Student: How does a small helical binder cover exposed hydrocarbon side chains while accommodating the acids and bases around them? That is the problem at this site on a fumarylacetoacetase-like C-terminal domain-containing protein from a Marinimicrobia bacterium.

The target is: MEDAYRIQQLITKHKIRKGQKIIGWKLGYTSLAMREQMNVAEPNYGPLLNGMILFSGSSVSKELVQPKVEPEIAVKFGKSLSGSVTFDEIVDAVESAYGALEIVDSVYDSYNFKIQDNTADGSSAAQFVLGPTIEKYSLEKTEVVFLKNGNIVDTCKGSAASGHPLNGIFWLIKSLGEHGSRIEAGQIVITGGLTSAVDIRKGDHIRAILEGSKEVEVYGYE

The starting minibinder is: MNDESPERILERMLRSLKKRREKAEDPERRRRLEKQIQEMEEVREELREEFRRRRGYRRRRRRRR

Backbone model:
Amino acid sequence: MEDAYRIQQLITKHKIRKGQKIIGWKLGYTSLAMREQMNVAEPNYGPLLNGMILFSGSSVSKELVQPKVEPEIAVKFGKSLSGSVTFDEIVDAVESAYGALEIVDSVYDSYNFKIQDNTADGSSAAQFVLGPTIEKYSLEKTEVVFLKNGNIVDTCKGSAASGHPLNGIFWLIKSLGEHGSRIEAGQIVITGGLTSAVDIRKGDHIRAILEGSKEVEVYGYE
Amino acid sequence: MNDESPERILERMLRSLKKRREKAEDPERRRRLEKQIQEMEEVREELREEFRRRRGYRRRRRRRR
């Protein structure tokens, strides 16, 4: 796993040299059930770069190979975090929470990869859509309806991510620290997929509705 | 649970990219895949250089005795 994260760092360094900037992190494998099914011991993470951010109503990039979309909860930190922290300290460091969609992509046929391959590839992070502000004090109870082309494909609560979306932040702080990084003030973390991801192709419309009325959406490439 | 070298991880990435390039029917998509392959080749060379420096550093520390 250390070698996989080193490759991730080198790929990220290459992108930074081309003018991109780390604006946050994404968590993968935040579901215990998924980790057991895939025989994975712990979550992974990937960097979010400023070129990856989309806003609700955008289209995914034409450059993606086989994109999929999943609903997530995003949190923006108002304070840097490192070292040993309590849950309340993490909550206090969260400036705001958002509904979000992650667009993942993979060069591996049918997402057929080992955890090391996924980690080296940045945990499949390609783009993400930042949506409306949501209530930050009950994230595990946030109700989410996930739709493709007007049809409900799943419903869930924020507890689908690590039991509570902020639980993954403990692991992320520790893992970043081992790799010489930390969560910086102003950064966004997308806290883990809430459902299985769905394919997105030209003409598709993907939505999440959070808290019964707040929407985040993305379109297939033009 | 895996003793995979970083070279082997990069080899799988490059193989997958090259396979996708060969299957690509759209010339624009093929060109983008070619750019991605070139970028990963550059990352592979950086990794090889880093490992050469680490081996050189460890050899110099041992030989100073």

Tutor: The binder lays two helices across the site. All structures and effects on binding here are computational predictions, not measurements. Each candidate makes replacements in the reference, the best binder so far, and is compared with it.

Student: What do Glu4→Arg, Arg29→Tyr and Leu47→Lys do together?

Tutor: Predicted affinity is lower. Position 4 loses its salt bridge to target Lys114, while Tyr29 settles against target Val65. Leu47 covers target Ile7 and Leu10; lysine loses Ile7 and brings positive charge near target Arg6. That plausibly hurts, though its effect is not isolated.

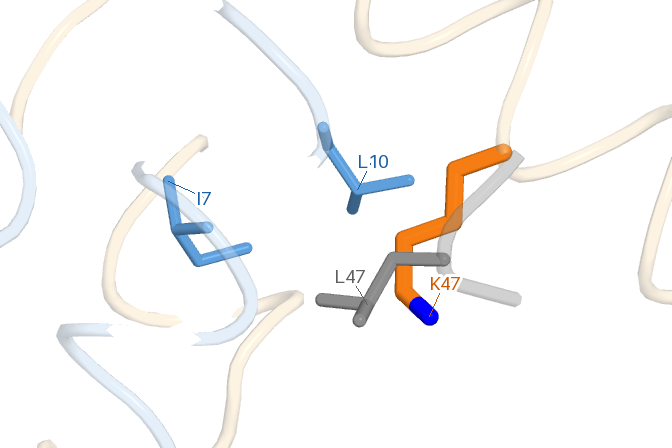
Binder Leu47→Lys beside target Ile7 and Leu10, with the old side chain gray, the new one orange and target residues blue. Throughout, dashed lines are the polar contacts of just the one model drawn; only those that persist from model to model count as bonds in the text.

Student: And Glu39→Tyr, in the second helix?

Tutor: It is predicted to be strongly deleterious. Glutamate rests against target His14 and pairs with target Lys18. Tyrosine keeps His14 and reaches target Lys15, but cannot form the salt bridge. Lost charge, a poorly accommodated ring, or both could be responsible.

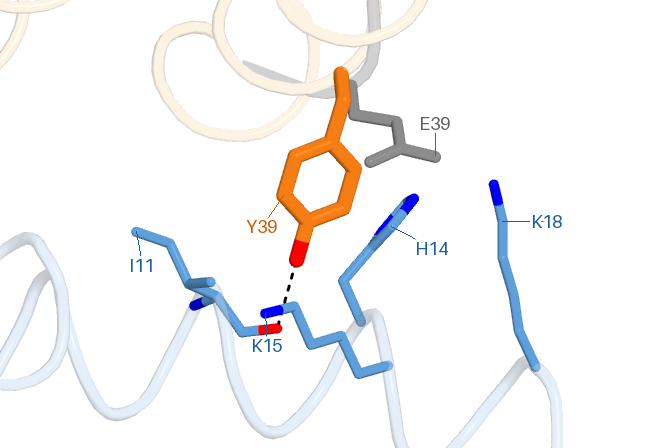
Binder Glu39→Tyr with target Ile11, His14, Lys15 and Lys18.

Student: What about Met1→His, Glu4→Gln and Arg32→Glu?

Tutor: The predicted effect is neutral. Position 1 loses a glancing contact, position 4 trades its salt bridge for contact with target Gln116, and position 32 stays against target Glu63 despite now sharing its charge.

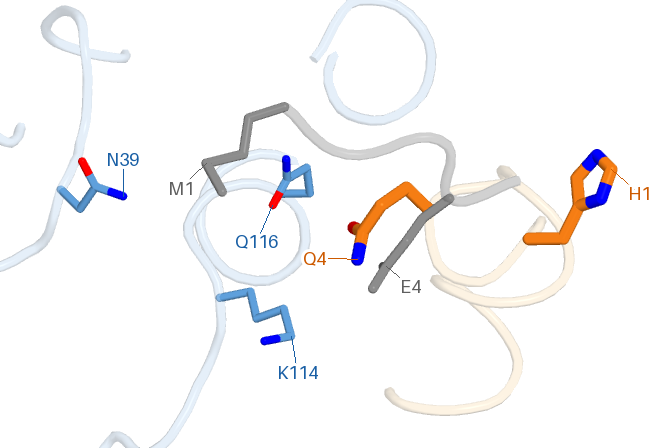
Binder Glu4→Gln and Met1→His with target Asn39, Lys114 and Gln116.

Student: How do Met13→Phe and Glu46→Leu fare?

Tutor: This candidate scores about level with the reference. In the first helix, position 13 keeps target Asp121 and exchanges target Ala120 for Val107 and Tyr108. Leucine removes the salt bridge to target Arg17. Both changes may be harmless, or they may cancel.

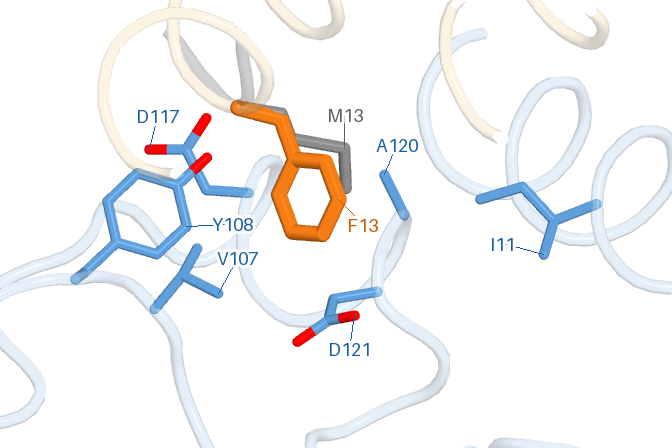
Binder Met13→Phe with target Val107, Tyr108, Ala120 and Asp121.

Student: And Arg32→Thr alone?

Tutor: It is predicted to be neutral. Threonine leans on target Glu63 as arginine does, suggesting that positive charge is dispensable here.

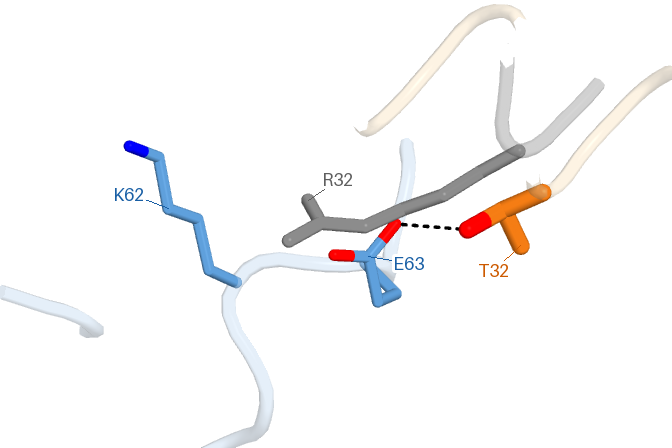
Binder Arg32→Thr beside target Lys62 and Glu63.

Student: What happens with Asn2→Gln, Ile9→Leu and Lys23→His?

Tutor: The predicted effect is negative. Position 2 loses a hydrogen bond to target Gln116, and position 23 its salt bridge to target Asp109. Position 9 keeps Gln116 but leaves the target's hydrophobic Ile7 for its Asp3, Ala4 and Asp117, a more polar setting for a hydrocarbon.

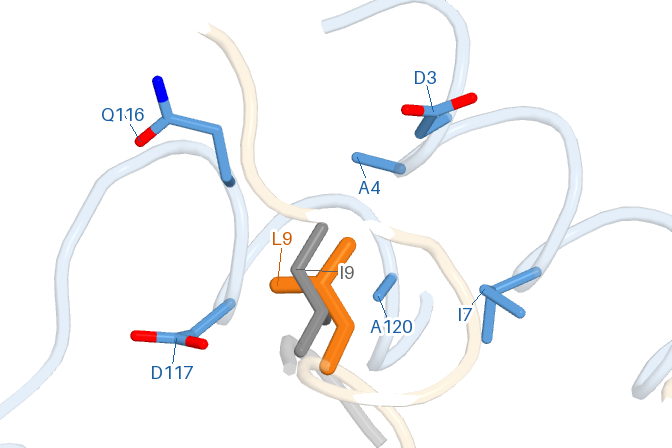
Binder Ile9→Leu with target Asp3, Ala4, Ile7, Gln116 and Asp117.

Student: What does Lys23→His do by itself?

Tutor: Predicted affinity is essentially unchanged, although the bridge to target Asp109 again disappears. That points to position 2 or 9, or the combination, as the source of the previous decline.

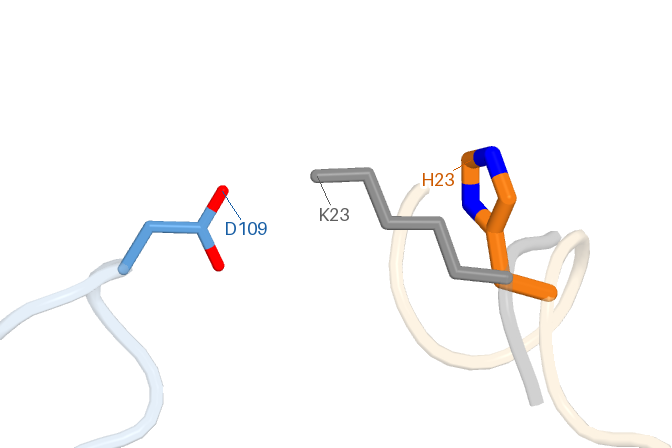
Binder Lys23→His beside target Asp109.

Student: How about Pro6→Ser, early in the first helix?

Tutor: Predicted affinity is higher, and this becomes the reference. Proline only rests against target Asp3, whereas serine hydrogen-bonds to it, as binder Ser5 now does too. These bonds may outweigh the loss of binder Glu4's bridge to target Lys114.

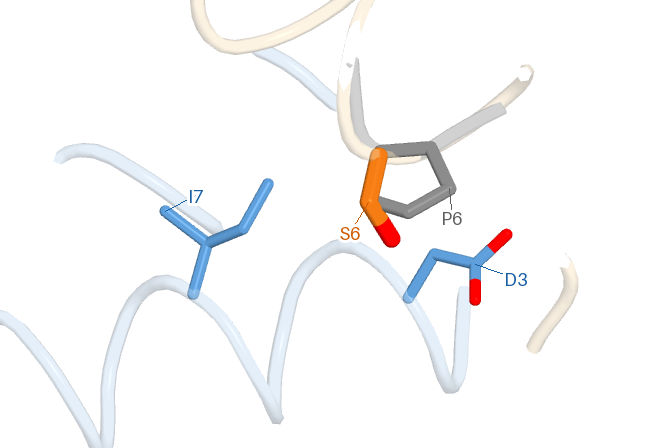
Binder Pro6→Ser with target Asp3 and Ile7.

Student: With Ser6 in place, what does Glu46→Val do?

Tutor: Its predicted effect is neutral. Valine retains contact with target Leu10 but gives up salt bridges to target Lys13 and Arg17. Such pairs may bring little net gain because water also satisfies their charges.

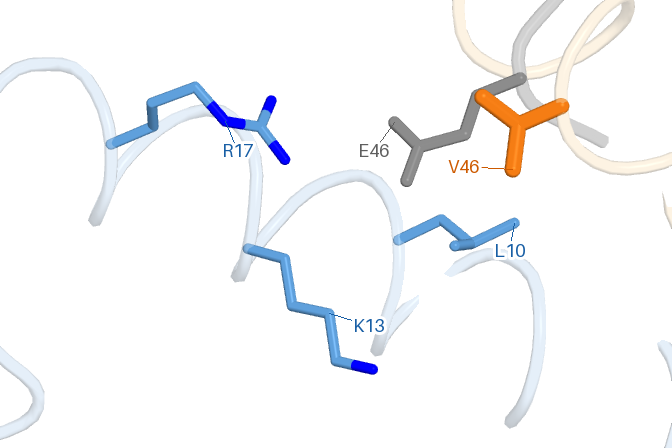
Binder Glu46→Val with target Leu10, Lys13 and Arg17.

Student: And Met13→Ile, Arg29→Gly and Glu46→Asp?

Tutor: That candidate scores below the reference. Methionine lies against target Ile11, Ala120 and Asp121, whereas isoleucine, branched near the backbone, only grazes the surface. Glycine drops faint contacts with target Leu64 and Val65 and may loosen the helix. Aspartate keeps only target Arg17. Since position 46 tolerates other replacements, positions 13 and 29 are likelier causes.

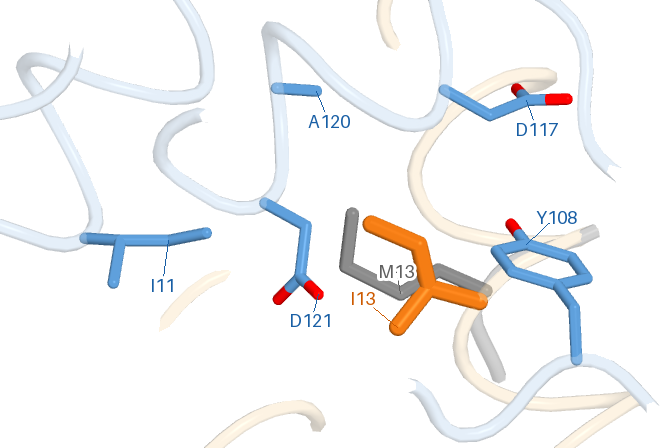
Binder Met13→Ile with target Ile11, Tyr108, Ala120 and Asp121.

Student: What comes of Ser5→Glu, Ser16→Ala and Arg32→Phe?

Tutor: The set is predicted to be beneficial, and all three carry forward. Glu5 contacts target Asp3, Ala16 stays against target Val107 and Tyr108, and Phe32 against target Glu63. Each position loses a hydrogen bond, while binder Asn2 gains a backbone one to target Asp3, so the contacts hardly explain the gain. Alanine may suit both the helix and its nonpolar neighbors, but it is not tested alone.

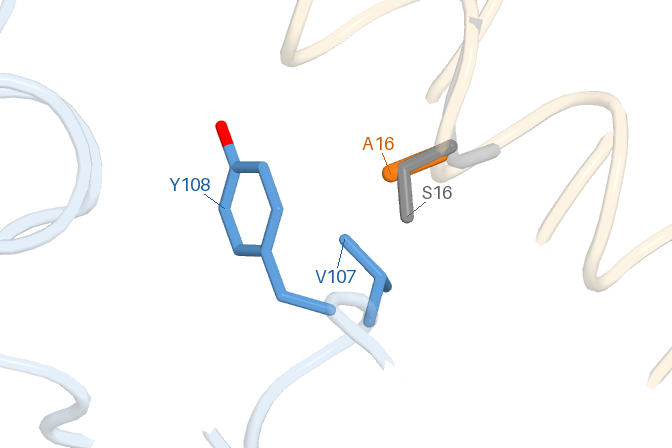
Binder Ser16→Ala beside target Val107 and Tyr108.

Student: What about Phe32→Lys with Lys35→Gln?

Tutor: Predicted affinity stays about the same. Lysine touches target Glu63 as phenylalanine does, and neither residue at 35 has a lasting target contact. The ring at 32 appears unnecessary.

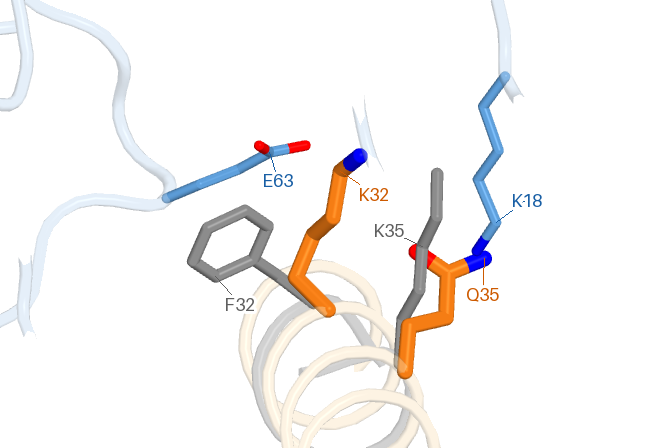
Binder Phe32→Lys and Lys35→Gln with target Lys18 and Glu63.

Student: And Met1→Tyr with Arg20→Gln?

Tutor: The pair scores above the reference and replaces it. Tyrosine keeps target Arg6 and adds target Glu2. Glutamine preserves arginine's contacts with target Val65 and Val107, including the hydrogen bond to Val107's backbone, and swaps the salt bridge to target Asp109 for a hydrogen bond. Binder Asp3 and Ser6 also engage target Arg6, and binder Glu42 pairs with target Lys18. Either replacement could account for the gain.

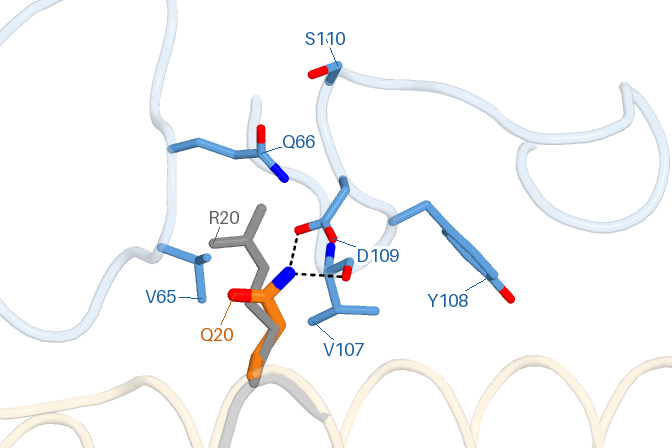
Binder Arg20→Gln with target Val65, Val107 and Asp109.

Student: How do Met13→Leu, Arg29→Lys and Arg30→Lys compare?

Tutor: They are predicted to be neutral together. Position 13 shifts from target Ile11, Ala120 and Asp121 to target Tyr108, keeping firmer contact than isoleucine does. Lys29 preserves a hydrogen bond to the backbone of target Leu64, and position 30 remains without a regular partner.

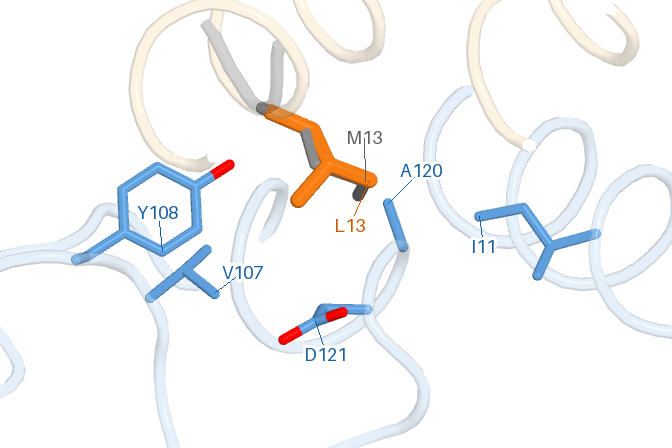
Binder Met13→Leu with target Ile11, Tyr108, Ala120 and Asp121.

Student: What of Leu10→Ile and Glu39→Met?

Tutor: This candidate scores about even with the reference. Position 10 stays on target Ile7, while methionine keeps target His14 and adds target Ile11 and Lys15. Charge at 39 thus seems optional here, and a flexible chain may fit where tyrosine does not. However, binder Glu42 now holds target Lys18, so the backgrounds differ.

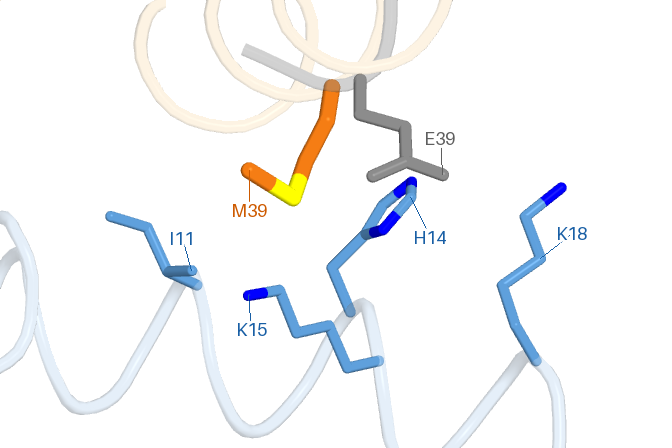
Binder Glu39→Met with target Ile11, His14, Lys15 and Lys18.

Student: Which design is best overall?

Tutor: The one carrying Met1→Tyr, Ser5→Glu, Pro6→Ser, Ser16→Ala, Arg20→Gln and Arg32→Phe. Its predicted affinity is far higher than the starting design's, and its interface is modelled with confidence.

Its sequence is: YNDEESERILERMLRALKKQREKAEDPERRRFLEKQIQEMEEVREELREEFRRRRGYRRRRRRRR

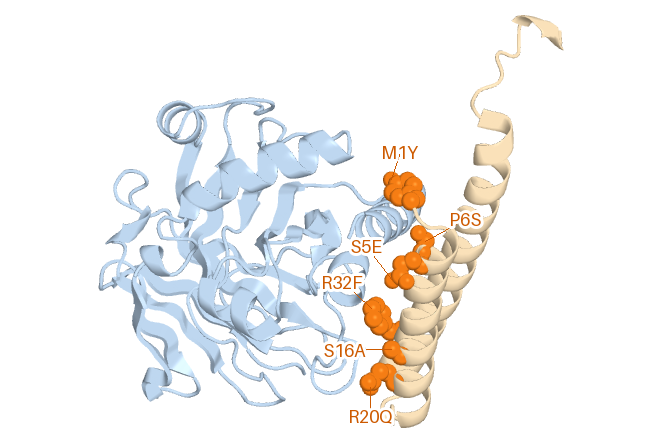
The final complex, with the target pale blue, the binder pale orange and side chains that differ from the start as orange spheres.

Student: So what does this target want from a binder?

Tutor: The predictions favor a nonpolar center: binder Ile9, Leu10, Met13, Met40, Val43 and Leu47 over target Ile7, Leu10 and Ile11, with binder Ala16 and Leu17 against target Val107. Around it they favor hydrogen bonding, most clearly from binder Ser6 to target Asp3. Binder Gln20, which bonds to target Val107 and Asp109, is favored together with tyrosine at position 1.

Binder positions 32 and 46 accept varied chemistry, and 13 appears to accept phenylalanine or leucine. The clearest thing to avoid is tyrosine at 39, where glutamate or methionine scores well. Less certainly, since each comes with other replacements, the predictions disfavor lysine at 47, leucine at 9, glutamine at 2, isoleucine at 13 and glycine at 29.